The target is a DUF3990 domain-containing protein from Vibrio. The site is a largely helical, acidic surface broken by exposed aromatic side chains, and the binder is an antibody Fv.

Target sequence: MSKIFYHGSDDYLPPGTKLRNCVDYEGKWGAAGFYRGLEYHRPNKFTAHKDSVFLVKELEDLEYAGGGEEYTFLVVPKGDVTKHDMYWSTKVTELMDSGFCVESDVVKEAALKYWSGEASEAPAWEYMCKEAIVLRVFDWDVDSSLIKDARTVLEQKKILRREQTLCPS

Starting design: VH: QVQLLQSGAELVRPGSSVKISCKASGYDSNYRSIHWVKQRPGQGLEWIGQISPKRGFKHYNGNFRDKATLTADKSSSTAYMHLSSLTSEDSAVYFCARRPGHRRDFKYWGQGTLVTVSA VL: DIQMTQSPASLSVSVGETVTITCRASENINNKLIWYQQKQGKSPQLLVYAASKLADGVPSRFSGSGSGTQYSLKINSLQSEDFGSYYCQHSGIFRATFGAGTKLEIK

The predicted pose of the binder on its target:
């Protein structure tokens, strides 16, 4: 089970920071179709976007996730985590852009699939929690290069181990 | 280094269609979204839409929903824009653009593809 | 739908002057405001993101400011290479909107 996630923030966050939402997402995203459509239909048992820290497990999903844009951090969530497929937030946006109002059944259906955690055919998971701990900043230039280099070394080690296995005697 | 290389200029007749390509290279080129922007001669920039090759997300500016169709080939890191039922209003330079990391600015731009619709 | 109103549409100014271009969003965009420069015949180039942060390689004579619905790009001591068009942009998660642009002509 992975306990480490990525989080986007507009502010630099030192290691050890207890990350809780202090950003007014209603003011930040109030015009965005996904925010209006999702929050209008939020079931009471789920934490509102305005009270949530947003996490992803895959770097490519950050571009669609909540949170800020300036920095990327490695974080560990504290307490309960819910997950939501951002396919449904894109669907809410698409429907409202096509002229459906937020109250319509089609927008409601897409929003409820988001909240329930229903998976699309190719889910893009967004994770929400009330608090997370910052481990360190992720450097897009340096850390991405290191990940690619580490994958290359691991593949080379797998090849060498397979060759050693094939020549046991 | 992210680089976006677009297909060459097109000269086409009214009522026809055209397909423009944008090939991405560099870091994470297989799964970042590609955005398309129109610029008519002497005019401003107009966002057309975006496509995410890995997730299949597509979003269009309403003005282009019946004009443009976005597709992508993840294996070749190439995005495509198909423009249908061309008129003189479609004569423009078309750019592809890409975001860096999770920021939403367009740091990376293709060189542009000139489409000229002429009788 | 967020609308971006950019002004002025054009300016004719001399080298060494200071210019200010403004951009008004139809709603609070919380500093999610971007500026691009486009020289004739070229692709747009990023100047400023997050309302006030200079992109790499952008000269310090450029500065962005503003908050809420009102944003500005300032160019101090204009240089001859600064002529061209300037665009503001709001870029949301799934959509983007450009201002109409400002054509900066140098006498």
């Amino acid at each position: 089970m992975s306990k480490i996630f990525y989080h986007g923030s507009d502010d630099y966050l030192p290691p050890g920071t207890k990350l809780r939402n202090c950003v007014d997402y209603e003011g930040k995203w109030g015009a965005a179709g996904f925010y209006r459509g999702l929050e209008y239909h939020r079931p009471n048992k789920f934490t509102a976007h305005k009270d949530s820290v947003f996490l992803v497990k895959e770097l490519e999903d950050l571009e669609y996730a909540g949170g800020g844009e300036e920095y990327t951090f490695l974080v560990v969530p504290k307490g309960d985590v819910t997950k939501h497929d951002m396919y449904w937030s894109t669907k809410v946006t698409e429907l409202m852009d096509s002229g459906f109002c937020v109250e319509s059944d089609v927008v409601k259906e897409a929003a409820l699939k988001y909240w329930s955690g229903e998976a699309s055919e190719a889910p893009a998971w967004e994770y929400m929690c009330k608090e997370a701990i910052v481990l360190r900043v992720f450097d897009w230039d340096v850390d991405s290069s290191l990940i690619k280099d580490a994958r290359t070394v691991l593949e080379q080690k797998k090849i060498l181990r397979r060759e050693q296995t094939l020549c046991p005697s | 280094q992210v680089q976006l290389l677009q297909s060459g200029a097109e000269l086409v007749r009214p009522g026809s269609s055209v397909k423009i390509s944008c090939k991405a290279s560099g870091y994470d080129s297989n799964y970042r979204s590609i955005h398309w922007v129109k610029q008519r001669p002497g005019q401003g920039l107009e966002w057309i839409g975006q496509i995410s090759p890995k997730r299949g997300f597509k979003h269009y500016n309403g003005n282009f929903r019946d004009k443009a169709t976005l597709t992508a080939d993840k294996s070749s890191s190439t995005a495509y824009m198909h423009l249908s039922s061309l008129t003189s209003e479609d004569s423009a330079v078309y750019f592809c653009a890409r975001r860096p990391g999770h920021r939403r600015d367009f740091k990376y731009w293709g060189q542009g593809t000139l489409v000229t619709v002429s009788a | 739908d967020i609308q971006m109103t950019q002004s002025p549409a054009s300016l004719s100014v001399s080298v060494g002057e200071t210019v200010t271009i403004t951009c008004r969003a139809s709603e609070n965009i919380n500093n999610k405001l971007i500026w691009y420069q486009q020289k004739q015949g070229k692709s747009p180039q990023l100047l400023v993101y997050a309302a006030s942060k200079l992109a790499d390689g952008v000269p310090s004579r450029f500065s962005g400011s503003g908050s809420g619905t009102q944003y500005s790009l300032k160019i101090n001591s204009l240089q001859s290479e600064d002529f061209g068009s300037y665009y503001c942009q709001h870029s949301g998660i799934f959509r983007a909107t450009f201002g109409a642009g400002t054509k900066l002509e140098i006498k």

Numbering runs sequentially along each chain, and residues without a heavy-chain or light-chain label belong to the target. The heavy-chain loops meet Glu60, Glu63, Tyr64, Glu69 and Trp140, while the light-chain loops reach Lys28, Phe34, Glu70 and Asp97. All structures and binding effects come from computer modelling, not measurement.

The first variant puts tyrosine in place of light-chain Asn30. In predicted binding, it improves on the starting design and becomes the working design. In CDR-L1, the asparagine rests against Lys28 alone, whereas the tyrosine covers Gly27 too and hydrogen bonds to its backbone. Heavy-chain His102 also trades a hydrogen bond to the Gly68 backbone for one to Trp140, so the benefit need not be local.

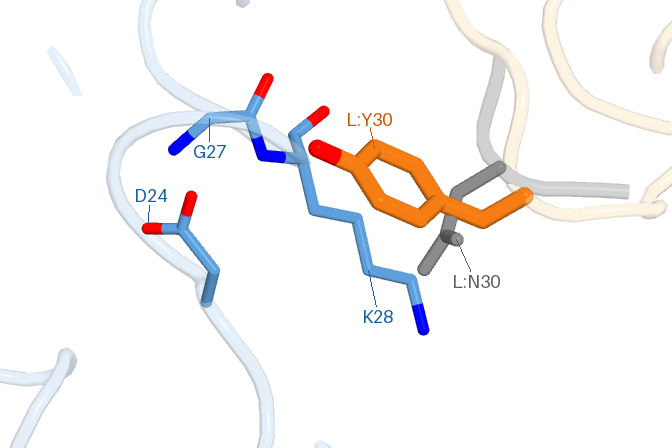
Tyrosine (orange) in place of light-chain Asn30 (gray), with target residues Asp24, Gly27 and Lys28 in blue. In every panel, a dashed line is a polar contact in that particular model; the text counts only contacts that most of the models share.

If asparagine goes in place of heavy-chain His102 and tyrosine in place of light-chain Phe94, the working design is predicted to be outperformed, and both are kept. The smaller CDR-H3 residue stays against Leu62 and Trp140, exchanging hydrogen bonds with Thr72, Trp140 and the Glu69 backbone for one with the Gly68 backbone. The CDR-L3 ring retains Tyr64, Thr90 and Thr93 and adds Phe34. Heavy-chain Arg32 also takes over a salt bridge to Glu63 from heavy-chain Arg99. Either substitution could account for the gain.

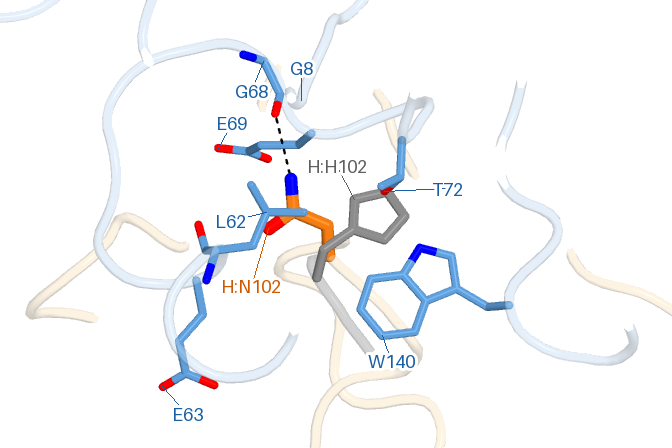
Asparagine in place of heavy-chain His102, with Leu62, Gly68, Glu69, Thr72 and Trp140.

The variant with glutamine in place of heavy-chain Arg32 and histidine in place of heavy-chain Ser52 gains predicted affinity, and both carry forward. The CDR-H1 glutamine only grazes Glu63, but the lost salt bridge passes back to heavy-chain Arg99. In CDR-H2, the histidine keeps the serine's contact with Tyr64 and extends to Glu60, hydrogen bonding to its backbone. Heavy-chain His59 gains a hydrogen bond to Tyr64. Fuller coverage of this helix may explain the result, though the substitutions are not tested separately.

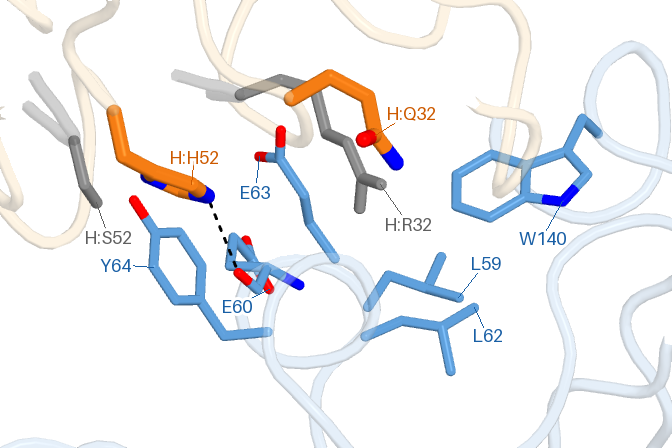
Histidine in place of heavy-chain Ser52 and glutamine in place of heavy-chain Arg32, with Glu60, Glu63, Tyr64 and Trp140.

Versus the working design, the variant with aspartate in place of heavy-chain Asn30 and glycine in place of heavy-chain Arg99 is predicted to be the stronger binder. Both are adopted. The CDR-H1 residue only brushes Glu60 in either form, and the CDR-H3 glycine gives up the salt bridge to Glu63, so direct contacts do not explain the gain. The loops may settle differently: heavy-chain Gly26 now hydrogen bonds to Lys148, heavy-chain Tyr27 meets Ser145, and heavy-chain Asn102 bonds to the Glu63 backbone.

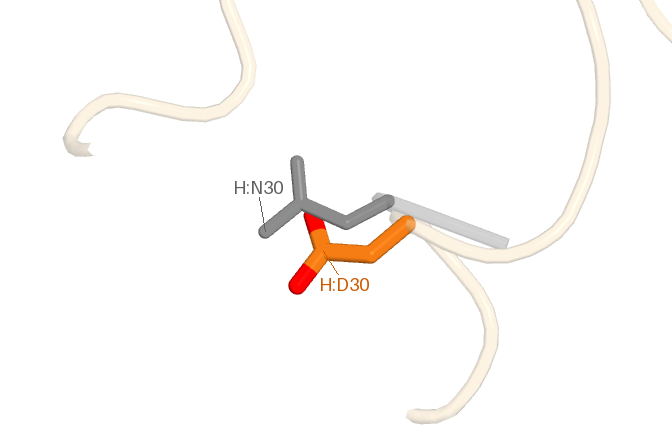
Aspartate in place of heavy-chain Asn30, with no target residue near enough to be drawn.

Phenylalanine in place of heavy-chain Gly101, with asparagine in place of light-chain Ala50, produces equivalent modelled binding, so neither is kept. Where the glycine hardly reaches Trp140, the ring lies against Leu59, Leu62, Thr72 and Trp140. The CDR-L2 position remains at the fringe of Glu70. The hydrogen bonds just gained to Lys148 and the Glu63 backbone disappear, perhaps offsetting the added hydrophobic contact.

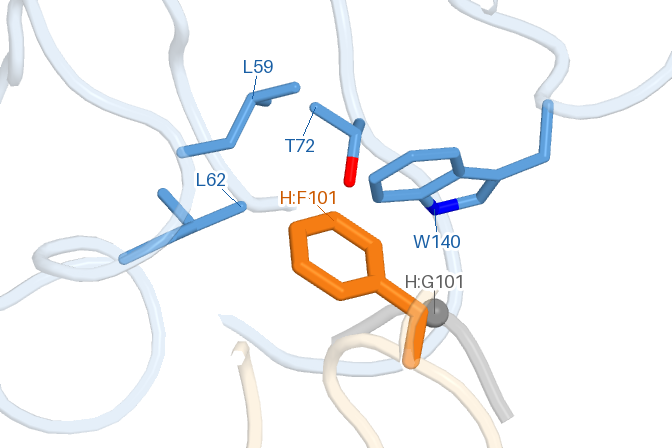
Phenylalanine in place of heavy-chain Gly101, with Leu59, Leu62, Thr72 and Trp140.

In terms of computed binding, serine in place of heavy-chain Asn102 is neither a gain nor a loss, and the asparagine stays. Serine keeps the contact with Trp140, loses Leu62, and hydrogen bonds to Thr72 and the Glu69 backbone instead of the backbones of Glu63 and Gly68. This pocket seems to offer alternative partners to a small polar side chain.

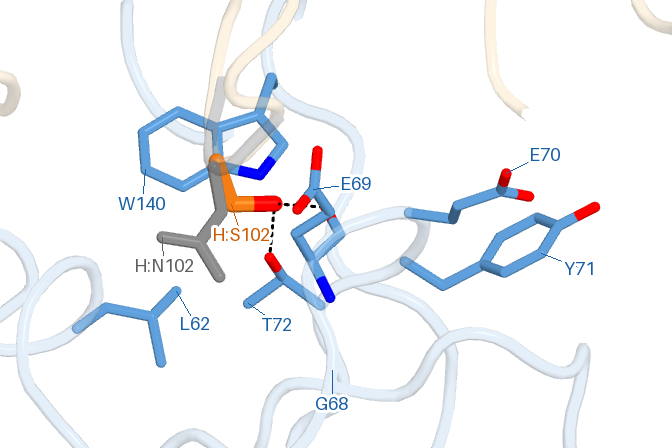
Serine in place of heavy-chain Asn102, with Leu62, Gly68, Glu69, Thr72 and Trp140.

If leucine goes in place of heavy-chain Tyr31, the variant is expected to match the working design, which is retained. Both CDR-H1 side chains sit against Leu59, Glu60 and Trp140, suggesting that hydrophobic bulk is enough here, without a ring or hydroxyl.

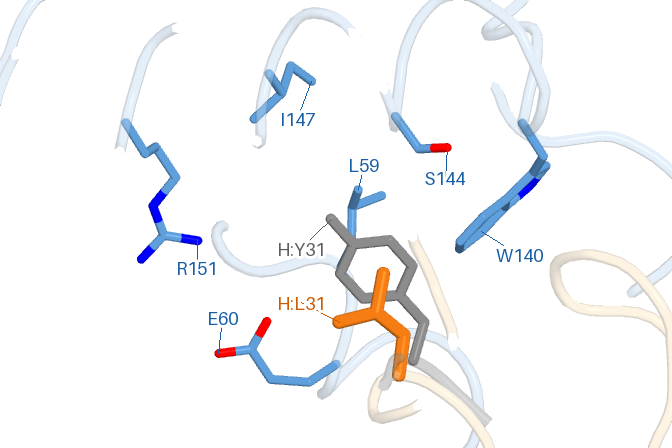
Leucine in place of heavy-chain Tyr31, with Leu59, Glu60 and Trp140.

The variant with alanine in place of heavy-chain Gly26 and aspartate in place of light-chain Tyr30 keeps its predicted affinity and is not taken forward. The CDR-H1 backbone loses its hydrogen bond to Lys148. The aspartate leaves Gly27 and forms a salt bridge with Lys28, but also sits near the like charge of Asp10, so attraction and repulsion may roughly cancel.

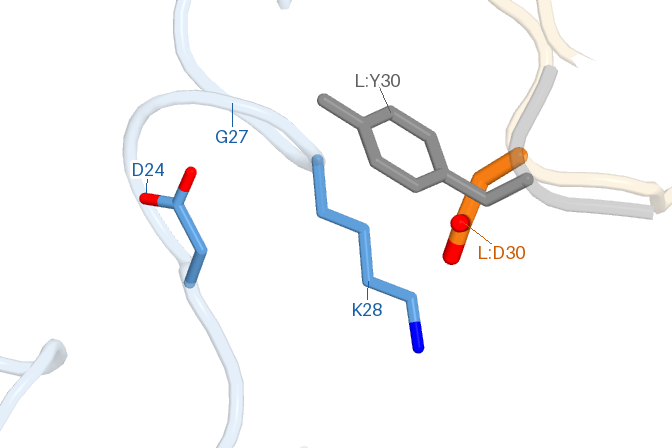
Aspartate in place of light-chain Tyr30, with Asp24, Gly27 and Lys28.

Against the working design, the variant with asparagine in place of heavy-chain Phe57 and tryptophan in place of heavy-chain Asn102 is predicted to be a far weaker binder, and is dropped. The CDR-H2 phenylalanine spans Tyr64, Tyr87, Thr90 and Ala124, of which asparagine reaches only Tyr64. The tryptophan lies along Leu62, Glu63, Gly68 and Glu69, but lacks its predecessor's hydrogen bonds to the target backbone and its contact with Trp140. Lost aromatic packing and bulk in a partly polar pocket are both plausible causes.

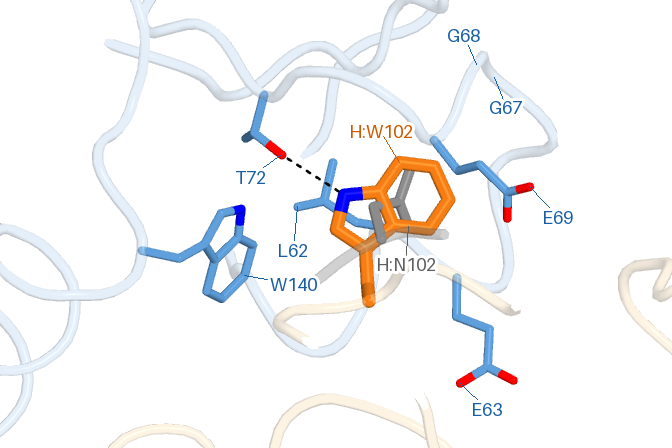
Tryptophan in place of heavy-chain Asn102, with Leu62, Glu63, Gly68, Glu69 and Trp140.

Restoring asparagine in place of light-chain Tyr30 produces equivalent predicted binding, and the tyrosine remains. The contacts with Gly27 vanish and Lys28 is only skimmed. The tyrosine's earlier advantage therefore does not show in this background, and the contacts do not reveal why.

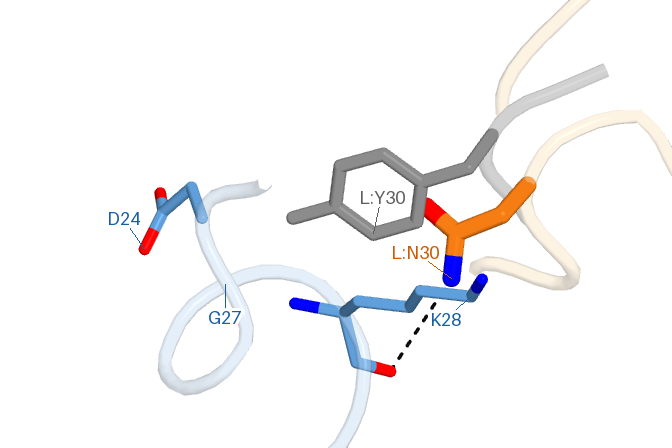
Asparagine in place of light-chain Tyr30, with Asp24, Gly27 and Lys28.

For modelled binding, tyrosine in place of heavy-chain Phe57 together with threonine in place of heavy-chain Gly101 is a step backward, and both are set aside. Locally each adds something: the tyrosine keeps the phenylalanine's partners and hydrogen bonds to the Tyr87 backbone, while the threonine presses against Trp140, which glycine scarcely reaches. Elsewhere, heavy-chain Gly26 loses its bond to Lys148, heavy-chain Tyr27 leaves Ser145, and heavy-chain His52 loses its packing against Glu60. These shifts may outweigh the additions, but cannot be assigned to either substitution.

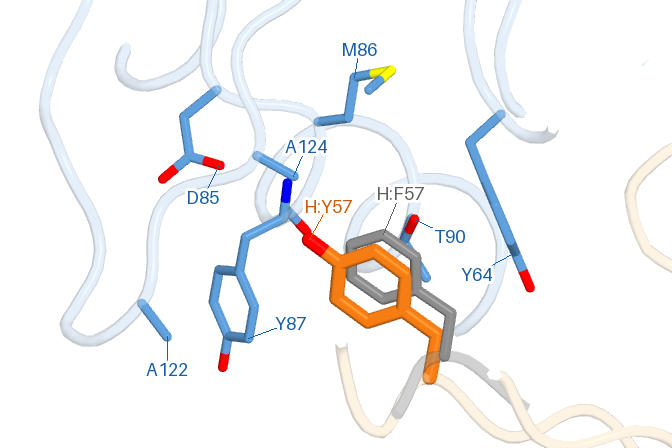
Tyrosine in place of heavy-chain Phe57, with Tyr64, Tyr87, Thr90 and Ala124.

If serine goes in place of heavy-chain Tyr27 and phenylalanine in place of heavy-chain Ser33, the working design is expected to remain the better binder, so it stands. Both positions lie in CDR-H1. The new serine keeps Ser145 and hydrogen bonds to Ser144, but no longer lies against Lys148. The phenylalanine contacts Glu63 and Tyr64 and preserves the bond from its own backbone to Glu63, yet cannot replace the hydroxyl's bond. Taking a polar partner from that glutamate may be costly, as may uncovering Lys148.

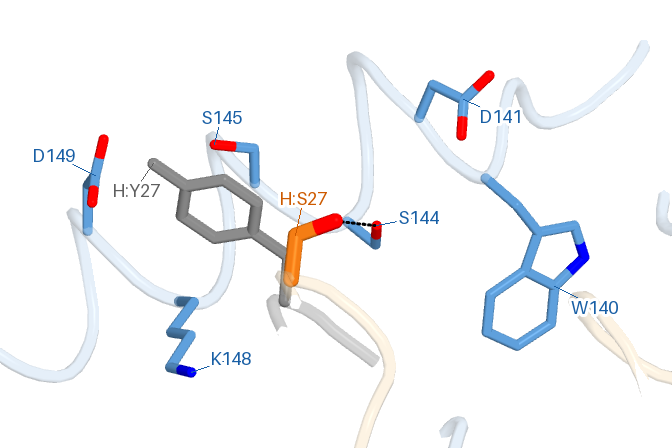
Serine in place of heavy-chain Tyr27, with Ser144, Ser145 and Lys148.

With asparagine in place of light-chain Lys53, the binder holds its computed affinity, and the working design is unchanged. The shorter, neutral CDR-L2 side chain gives up the salt bridge and most of the contact with Glu70, while light-chain Tyr49 comes to rest on that glutamate. The charge pair appears dispensable.

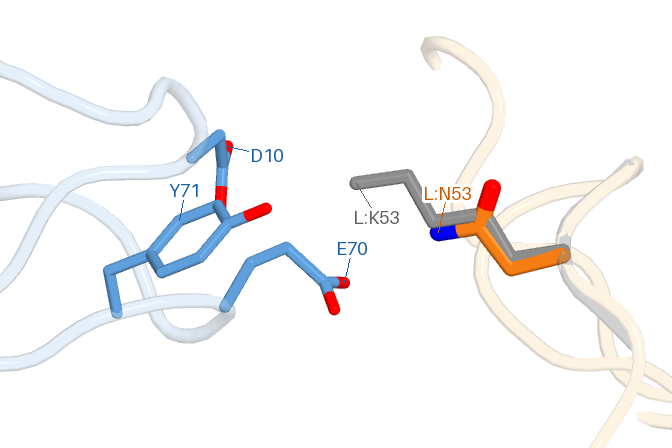
Asparagine in place of light-chain Lys53, with Asp10, Glu70 and Tyr71.

Compared with the working design, the variant with tyrosine in place of heavy-chain Pro100 and asparagine in place of light-chain Tyr30 is predicted to bind about equally well, and neither is adopted. The CDR-H3 proline makes no lasting contact, whereas the tyrosine reaches Trp140 and hydrogen bonds to Asp141. The light-chain asparagine again largely withdraws from Gly27 and Lys28. Since that substitution is neutral alone, the new heavy-chain contacts seem to add little.

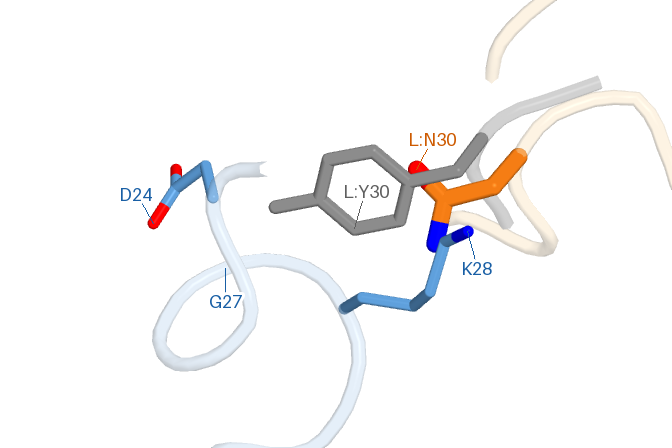
Asparagine in place of light-chain Tyr30, shown beside Asp24, Gly27 and Lys28.

Tryptophan in place of light-chain Tyr30 produces much the same modelled binding and is not retained. The larger ring still covers Gly27 and Lys28 but lacks the hydrogen bond to the Gly27 backbone, and light-chain Ile93 picks up a contact with Trp29. Extra ring area seems to bring no net benefit.

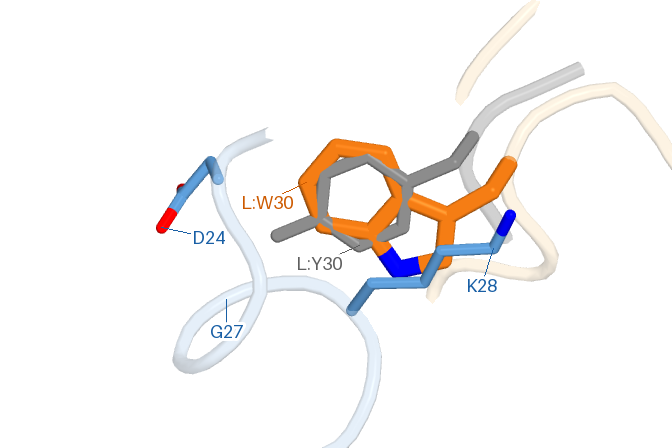
Tryptophan in place of light-chain Tyr30, with Asp24, Gly27 and Lys28.

In predicted binding, phenylalanine in place of light-chain Tyr30 is neither an advance nor a setback, so the tyrosine stays. Without the hydroxyl, the ring rests on Gly27 but loses the hydrogen bond and the contact with Lys28, suggesting that the working design depends on neither.

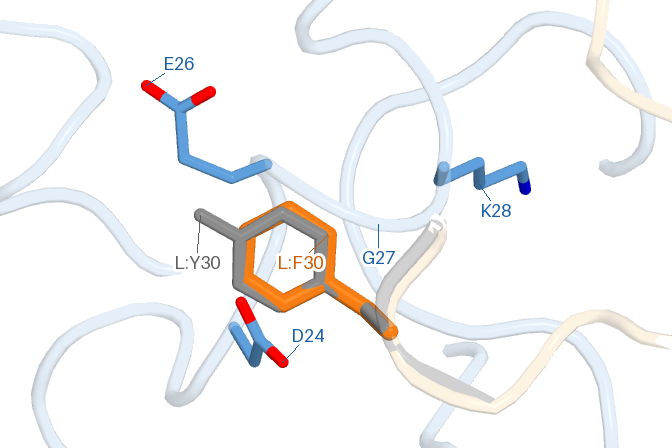
Phenylalanine in place of light-chain Tyr30, with Asp24, Glu26, Gly27 and Lys28.

The best design overall is the fourth variant, which differs from the start by heavy-chain Asp30, Gln32, His52, Gly99 and Asn102, and light-chain Tyr30 and Tyr94. It is predicted to bind far better than the starting design, and its interface is modelled with confidence.

Final design: VH: QVQLLQSGAELVRPGSSVKISCKASGYDSDYQSIHWVKQRPGQGLEWIGQIHPKRGFKHYNGNFRDKATLTADKSSSTAYMHLSSLTSEDSAVYFCARGPGNRRDFKYWGQGTLVTVSA VL: DIQMTQSPASLSVSVGETVTITCRASENIYNKLIWYQQKQGKSPQLLVYAASKLADGVPSRFSGSGSGTQYSLKINSLQSEDFGSYYCQHSGIYRATFGAGTKLEIK

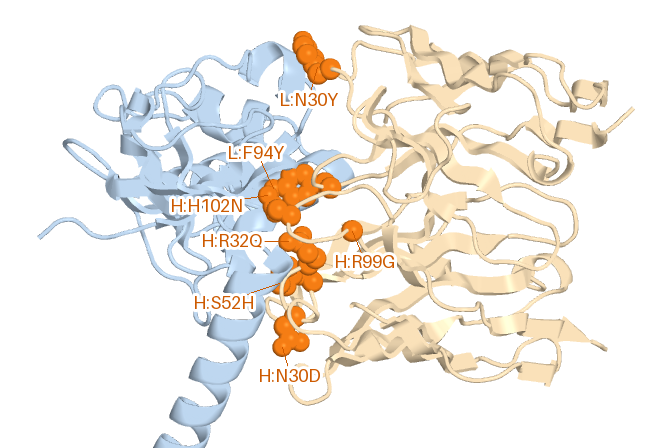
The whole final complex, with the target in pale blue, the binder in pale orange and the side chains that differ from the start as orange spheres.

The predictions favor a binder that surrounds Tyr64 with rings: heavy-chain His52, Phe57 and His59, and light-chain Tyr94. Around Glu63 and the neighbouring backbone they favor small polar side chains, with serine at heavy-chain 33 and asparagine or serine at heavy-chain 102. Heavy-chain Tyr27 covers Ser145 and Lys148, and heavy-chain 31 can meet Leu59 and Trp140 with either tyrosine or leucine.

Although the site is acidic, not every salt bridge is needed. Heavy-chain Arg32 and Arg99 both leave in improved variants, and light-chain Lys53 is replaceable. The bridges from heavy-chain Arg55 to Asp61, heavy-chain Arg104 and light-chain Lys32 to Glu69, and light-chain Arg95 to Asp97 persist but are untested. Light-chain 30 accepts aromatic, amide and acidic residues once the other substitutions are present.

Added bulk at heavy-chain 100 or 101 brings contacts without a predicted gain. The changes to avoid, each seen only within a pair, are replacing heavy-chain Phe57, shrinking heavy-chain Tyr27, and putting large aromatics at heavy-chain 33 or 102, where the predictions favor compact hydrogen-bonding side chains.